User: The target is a helix-turn-helix protein from Streptosporangiaceae: MPPTIRLRDGADERLKKAFALDTDTALANHIGVDQGHYSRILNGRTSPGPSFQARLLIAAEKLGIDFYDLFEVVPDPDLQDT

The starting antibody Fv is: VH: QVQLQESGPGLVKPSETLSLTCTVSGGSVSGYFRHWGWIRQPPGKGLEWIGSIFPKGITEYNPSLKSRVTISVDTSKNQFSLKMNSMTAADTAVYYCARQIEEYSDDDDGQYLVYFDYWGQGTLVTVSS VL: QSALTQPPSVSGAPGQRVAISCTGSSANIGSRYAVHWYQQLPRTAPKLLIYGNSQRPSGVPDRFSGSQSGTSASLVITGLQPEDEADYFCQSVDYSLKTLVFGTGTKVTVL

A model of the two together, with the target as the first chain:
């Protein structure tokens, strides 16, 4: 599989705390993304695309949270967990 | 390249539990974007999706089978497994394990892709007294 | 369970063109999910043939092509060869039933 991006573990808890939100549904609504798509990204099922990345970064802009606080590169998804 | 191999009993008595294992080689069974599915095919008939397992042990099952199906991962053996309770003659089929690929577009008009790119060879399970 | 409808069989002479239809509903074709195709040679596992409506995996000859329009999809085989004699299945997701659905299958016979 080609290199890709994932959401870091704990990014959801960081953002919920920062926005004073209690649920993943509330966070998805706050950042303007589909809850099902958000849930699949959060659980490592699918890669975040450009629109998801942009919406999350826009929401996090005022908090001083940047790209690498939220996301990481997965250079070779097939070689994980050796 | 990823390879898959089913193993388990070829014969199951009615009302008993089927237990099958899929051994993954050429890649890890666990990690991000690891999707694994079970599909069956009654002799001379079509394909039926049973269920799939995703990272963090999240599962999705065919609603028609959900009450009696469990899929799990054993990372120490690099395997994933199928348990199906209360087997009947209607459950006689070739059972396949497969790697599931999901490609989601967050473009407004993009389509989602959900398909199986690598399949095991299949194992026949007969339910007979 | 809902299935995608395919003709039970199609046939052609070597070198000819055959087409296999895959008919669904708005819940499973032409909406959120793309259509994929599998070839199943006799007594073997299915093999991915077409994904994303029209994309060929590496190693699949360009005489295989796929398309999707409305609530239907089509697999076309040109330059039909004896080794193409197999069962062919389409596949999508039914978003209303929340299940992966396969077509009823089409046997291709080479005359």
């Amino acid at each position: 599989m080609p290199p890709t991006i994932r959401l870091r573990d704990g990014a959801d808890e960081r953002l919920k705390k920062a926005f004073a939100l209690d649920t993943d549904t509330a966070l998805a609504n706050h950042i303007g993304v589909d809850q099902g798509h958000y849930s699949r990204i959060l659980n490592g099922r699918t890669s975040p695309g450009p629109s998801f990345q942009a919406r999350l970064l826009i929401a996090a802009e005022k908090l001083g949270i940047d790209f690498y606080d939220l996301f990481e590169v997965v250079p070779d998804p097939d070689l994980q967990d050796t | 390249q990823v390879q898959l191999q089913e193993s388990g009993p070829g014969l199951v008595k009615p009302s008993e539990t089927l237990s099958l294992t899929c051994t993954v080689s050429g890649g890890s069974v666990s990690g991000y974007f690891r999707h694994w599915g079970w599909i069956r095919q009654p002799p001379g008939k079509g394909l039926e999706w049973i269920g799939s397992i995703f990272p963090k042990g999240i599962t999705e099952y065919n609603p028609s089978l959900k009450s009696r199906v469990t899929i799990s991962v054993d990372t120490s053996k690099n395997q994933f497994s199928l348990k199906m309770n209360s087997m009947t003659a209607a459950d006689t089929a070739v059972y396949y394990c497969a790697r599931q690929i999901e490609e989601y577009s967050d473009d407004d008009d993009g389509q989602y892709l959900v398909y199986f790119d690598y399949w095991g060879q299949g194992t026949l399970v007969t339910v007979s007294s | 369970q809902s299935a995608l409808t395919q003709p039970p069989s199609v046939s052609g002479a070597p070198g000819q063109r055959v087409a296999i239809s895959c008919t669904g509903s708005s819940a499973n074709i032409g909406s959120r999910y793309a259509v994929h195709w599998y070839q199943q040679l006799p007594r073997t596992a299915p093999k991915l043939l077409i994904y994303g409506n029209s994309q060929r995996p590496s190693g699949v000859p360009d005489r295989f092509s796929g398309s999707q329009s409305g609530t239907s999809a089509s697999l076309v085989i040109t330059g039909l060869q004896p080794e193409d004699e197999a069962d062919y299945f389409c596949q999508s997701v039914d978003y209303s039933l929340k299940t992966l659905v396969f077509g009823t299958g089409t046997k291709v016979t080479v005359l």

Where do they meet?

Expert: Antibody residues carry HC (heavy chain) or LC (light chain), and unprefixed residues are the target's. Numbering is sequential along each chain. All three HC CDR loops converge on R45, in a target loop. CDR-H1 also reaches R6 and the tail around D78. The structures are computed, and each effect comes from comparing predicted interfaces, not from measurement.

User: The first round changes HC F to D at position 54, K to H at 56 and I to Y at 58. Is affinity likely to rise or fall?

Expert: In CDR-H2, HC F54 rests against R45, while HC K56 and HC I58 contact N43. Affinity is predicted to fall sharply, and no reliable complex emerges. Losing the ring beside R45 may contribute, but the mutations cannot be separated.

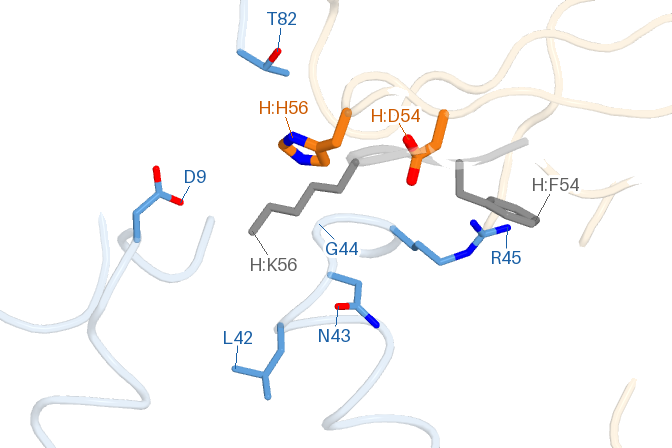
HC K to H at position 56 and F to D at 54 near N43, G44 and R45, with old side chains gray, new ones orange and target residues blue. Only one of the repeated predictions is pictured each time, with dashes for its possible hydrogen bonds; the text goes by what most predictions agree on, which may be fewer bonds.

User: Does HC E to W at position 102 tend to improve or spoil binding?

Expert: HC E102, in CDR-H3, forms a salt bridge with R45. The mutation badly spoils predicted binding and leaves the antibody's placement uncertain. A bulky, neutral ring probably cannot replace the charge pairing.

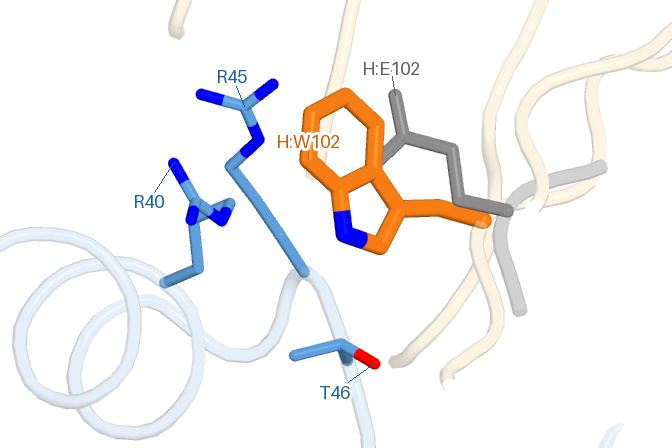
HC E to W at position 102, beside R40, R45 and T46.

User: Does HC D to E at position 106 retain, exceed or fall short of the binding of the reference, our best design so far?

Expert: HC D106 touches G49 and S51 and hydrogen-bonds to the S51 and F52 backbone. The variant retains about the same predicted binding and is not adopted. The longer acid keeps those bonds and adds P50, apparently doing the same job.

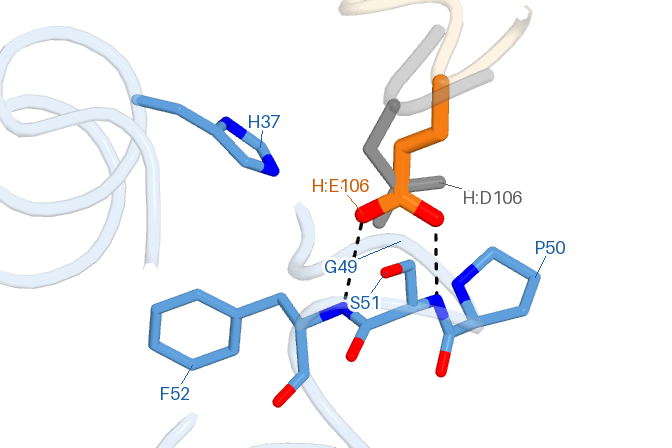
HC D to E at position 106, near P50, S51 and F52.

User: Assess whether HC Y to W at position 32 gains or loses affinity.

Expert: HC Y32, in CDR-H1, lies against R6 and Q80 and hydrogen-bonds to both. Predicted affinity holds, so the reference stays. Tryptophan loses those bonds but adds V74 and T82, and the wider contact may compensate.

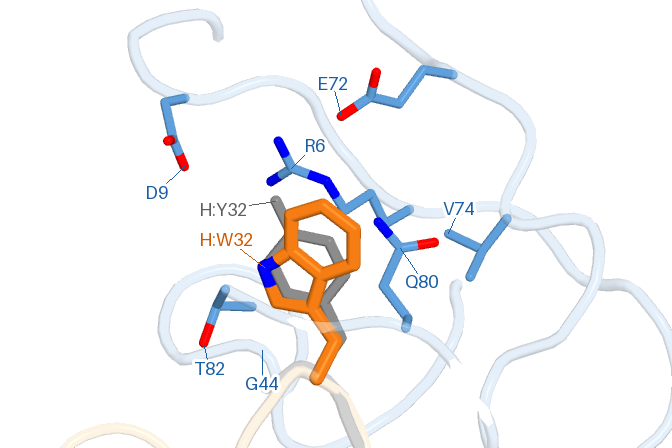
HC Y to W at position 32, among R6, V74, Q80 and T82.

User: Do HC F to W at position 54, E to G at 102 and Y to A at 104 improve or spoil binding?

Expert: HC F54 and HC E102 engage R45, and HC Y104 contacts R40 and T46. The set severely spoils modelled binding, with no dependable arrangement. Removing the acid is again a suspect, though not isolated here.

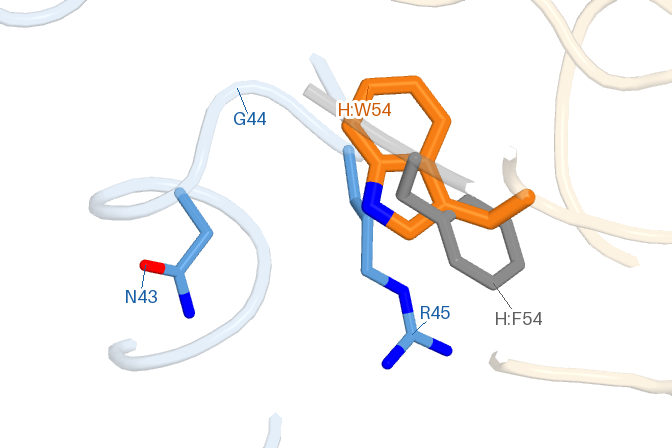
HC F to W at position 54, by N43, G44 and R45.

User: How do HC G to K at position 31, Y to K at 32 and Y to E at 104 compare with the reference?

Expert: HC G31 grazes Q80 and D81, HC Y32 holds R6 and Q80, and HC Y104 meets R40 and T46. Predicted binding falls far short, and the new contacts are uncertain. Losing two rings or bringing positive charge near R6 could be responsible.

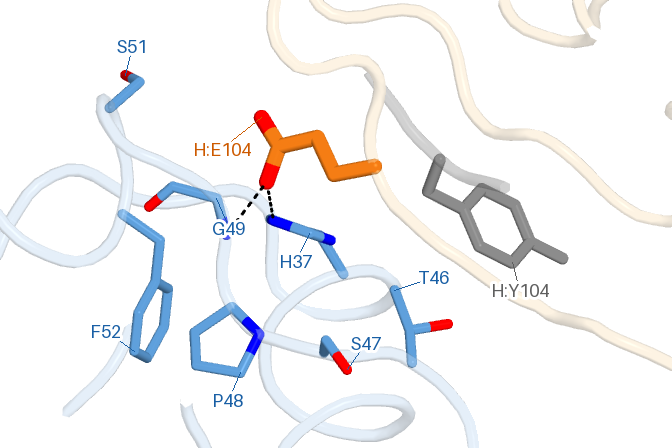
HC Y to E at position 104, near H37, T46 and S47.

User: Is a gain or loss likely from HC Y to H at position 32, F to L at 54 and D to S at 106?

Expert: Their partners include R6, R45 and S51, respectively. A large affinity loss is predicted, without a trustworthy structure. Shrinking side chains in all three loops may remove too much contact at once.

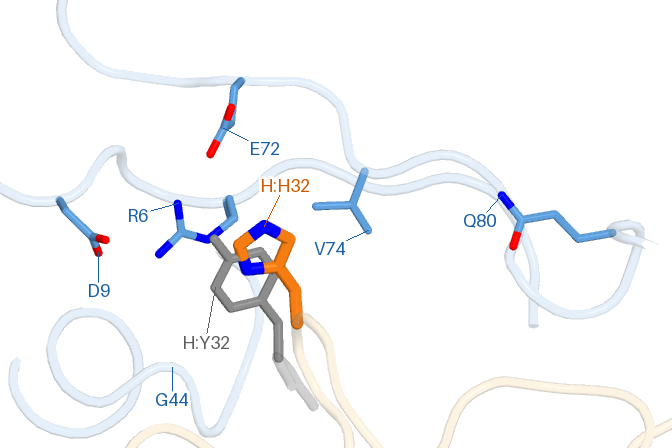
HC Y to H at position 32, near R6, V74 and Q80.

User: Does HC H to N at position 35 help or harm binding?

Expert: HC H35 presses against R45 and hydrogen-bonds to its backbone. The mutation improves predicted binding, giving a new reference. Asparagine keeps the bond with less packing, and HC E102 gains a salt bridge to R40, though some contacts along N43 to R45 lapse. The smaller amide may let neighbouring loops settle better.

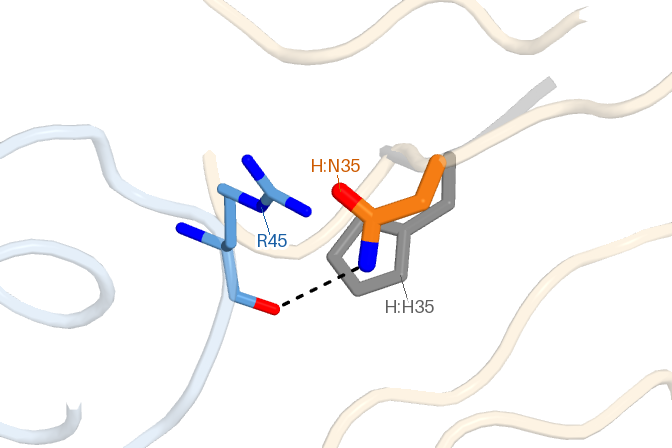
HC H to N at position 35, beside R45.

User: Determine whether HC V to I at position 114 retains, exceeds or falls short of the reference's binding.

Expert: HC V114, in CDR-H3, has no lasting target contact. The variant exceeds the reference in predicted binding and replaces it. Isoleucine only brushes R40, while LC Y33 loses its bond to R40 and HC D106 its packing against S51. These contacts do not explain the gain.

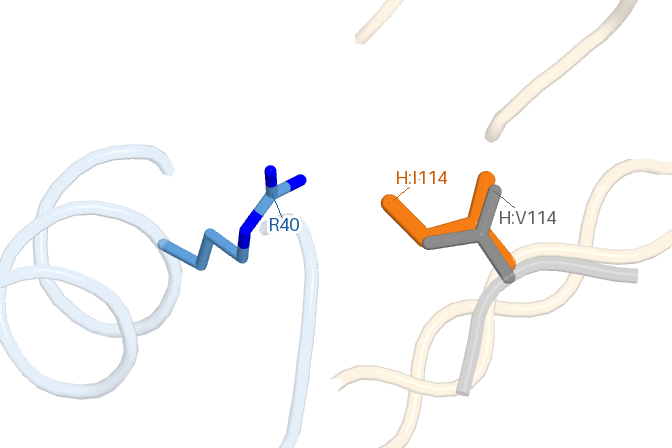
HC V to I at position 114, near R40.

User: Is HC E to Y at position 103 likely to gain or lose affinity?

Expert: HC E103 just reaches T46. A loss is predicted. Tyrosine is equally peripheral, and HC D106 even gains contacts, so the cause is unclear. The negative charge may suit this arginine-bearing surface.

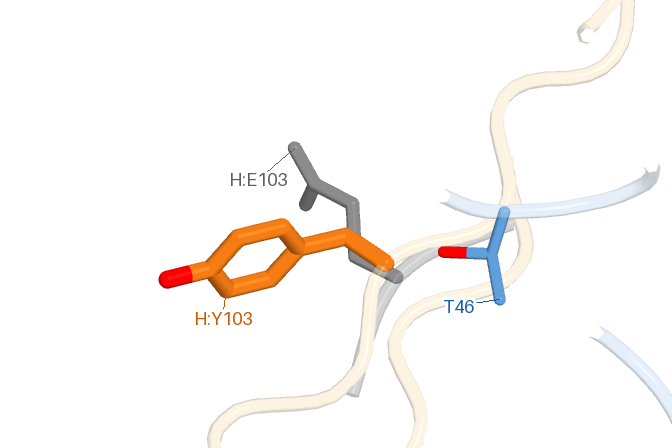
HC E to Y at position 103, beside T46.

User: Does HC R to H at position 99 improve or spoil binding?

Expert: HC R99, at the base of CDR-H3, forms a salt bridge with D78. The mutation spoils computed binding. Histidine makes no stable contact, probably being too short and mostly uncharged.

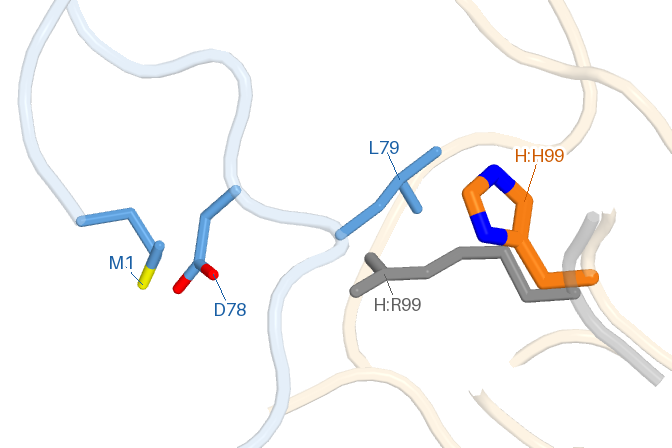
HC R to H at position 99, near M1, D78 and L79.

User: This round combines HC G to N at position 26, HC R to N at 34 and LC R to G at 32. How does it compare?

Expert: HC G26 skims D78, HC R34 bonds to the P77 backbone, and LC R32 forms a salt bridge with target D34. Predicted binding is retained, and the reference stays. HC N34 keeps the bond, while the other two positions lose contact. The salt bridge may be dispensable, or its loss offset.

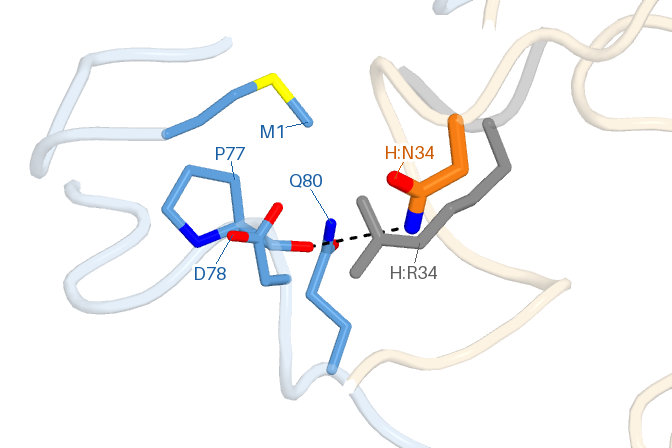
HC R to N at position 34, near P77 and D78.

User: Assess HC R to Q at position 34 alone for a gain or loss.

Expert: HC R34 donates that hydrogen bond to P77. Affinity is predicted to rise, and this becomes the reference. Glutamine makes the same bond, so contacts offer no explanation. Perhaps a neutral donor is easier to bury.

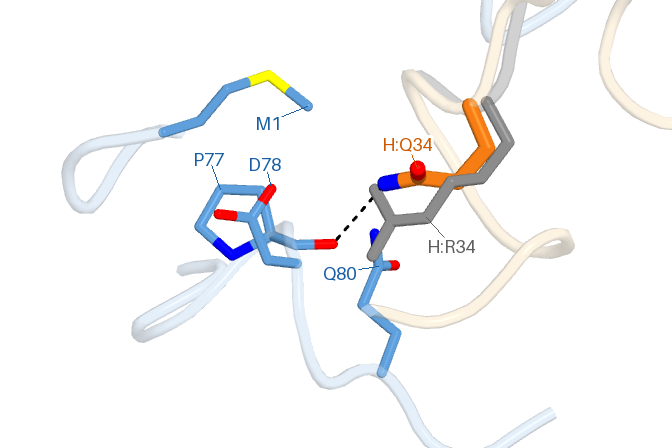
HC R to Q at position 34, near P77, D78 and Q80.

User: Does LC Y to S at position 95 tend to improve or spoil binding?

Expert: LC Y95, in CDR-L3, has no regular target partner. The predictions suggest neither, and the mutation is set aside. Serine also stays clear of the target, which probably explains the tolerance.

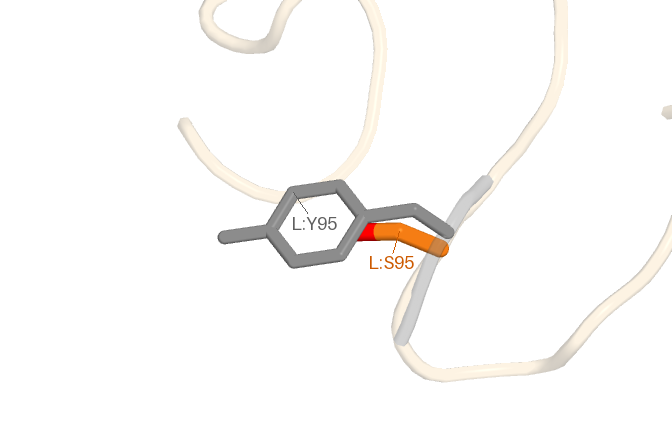
LC Y to S at position 95, with no target residue close enough to show.

User: Does HC I to G at position 101 match, exceed or trail the reference?

Expert: HC I101 lightly touches M1. Modelled binding falls short. That touch disappears, as does the salt bridge from HC E102 to R40. Glycine may loosen the loop that positions the acid.

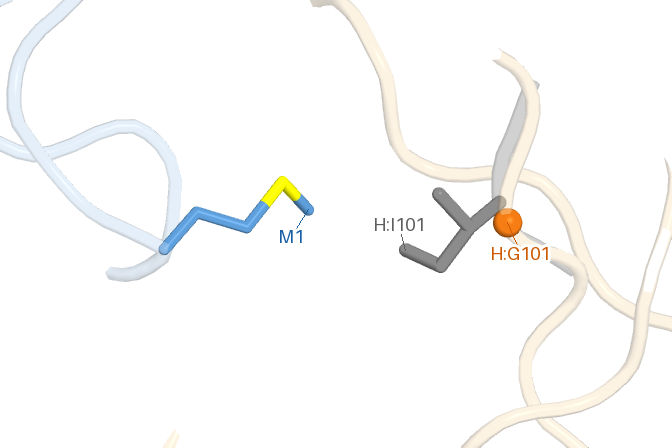
HC I to G at position 101, beside M1.

User: Would HC I to S at position 58, HC D to G at 109 and LC Y to S at 95 gain or lose affinity?

Expert: Only HC I58 has a consistent partner, N43. A gain is predicted, and all three enter the reference. None of the new residues holds the target, but HC K56 regains N43 and HC N35 settles against R45. The LC mutation alone is neutral, which hints at the HC pair without singling out either.

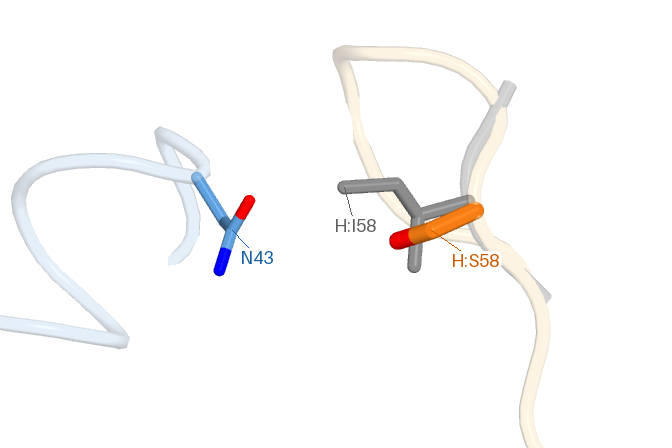
HC I to S at position 58, beside N43.

User: Does HC F to L at position 33 improve or spoil binding?

Expert: HC F33 nestles among M1, T4, R6 and R45 to S47. The mutation is predicted to do neither and is not kept. Leucine contacts M1, T46 and P77 and forms a backbone bond with G44. HC Y32 picks up I5 and S47, possibly compensating for the missing ring.

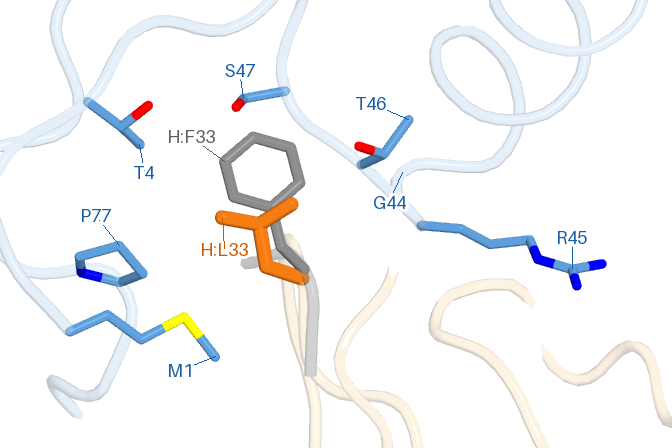
HC F to L at position 33, among M1, G44, T46 and P77.

User: Does HC Y to V at position 112 retain, exceed or fall short of the reference's binding?

Expert: HC Y112, in CDR-H3, hydrogen-bonds to target D34 and lies across it, G36 and R40. Predicted binding falls short. Valine loses these contacts, probably for lack of reach and a hydroxyl, even as HC Y104 shifts toward H37 and R40.

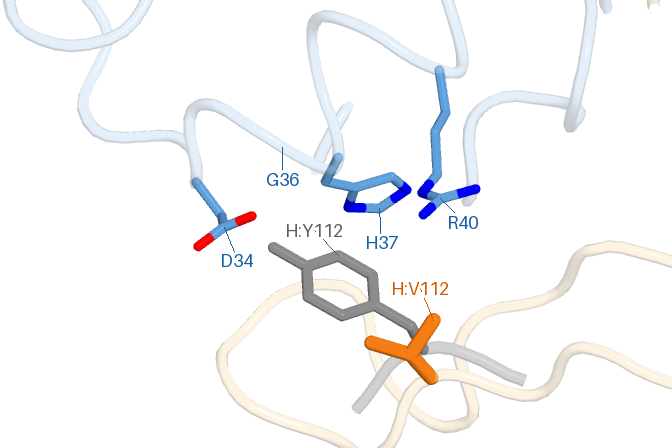
HC Y to V at position 112, near target D34, G36, H37 and R40.

User: Which design is best overall?

Expert: It carries HC R to Q at position 34, H to N at 35, I to S at 58, D to G at 109 and V to I at 114, plus LC Y to S at 95. Its interface is confidently modelled, and its predicted binding is far better than the starting design's.

Its sequence is: VH: QVQLQESGPGLVKPSETLSLTCTVSGGSVSGYFQNWGWIRQPPGKGLEWIGSIFPKGSTEYNPSLKSRVTISVDTSKNQFSLKMNSMTAADTAVYYCARQIEEYSDDDGGQYLIYFDYWGQGTLVTVSS VL: QSALTQPPSVSGAPGQRVAISCTGSSANIGSRYAVHWYQQLPRTAPKLLIYGNSQRPSGVPDRFSGSQSGTSASLVITGLQPEDEADYFCQSVDSSLKTLVFGTGTKVTVL

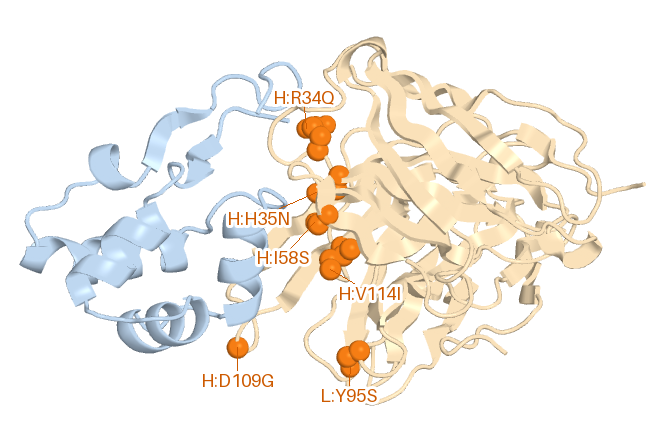
The whole final complex, with the target pale blue, the antibody pale orange and side chains that differ from the start as orange spheres.

User: What does this target want from a binder?

Expert: The predictions favor complementary charges: an acid at HC 102 for R40 and R45, and arginine at HC 99 for D78. HC E60 and HC F54 also flank R45, though neither is tested alone. Neutral amides suit HC 35, at the R45 backbone, and HC 34, which bonds to D78 in the final complex. Tyrosine suits HC 112, facing target D34. Tyrosine or tryptophan serves at HC 32, phenylalanine or leucine at HC 33, and either acid at HC 106.

They also favor HC I101, HC E103 and HC I114, despite limited direct contact. They argue against removing the charges at HC 99 and 102, shrinking HC 101 or 112, and replacing several contacts around R6 and R45 at once.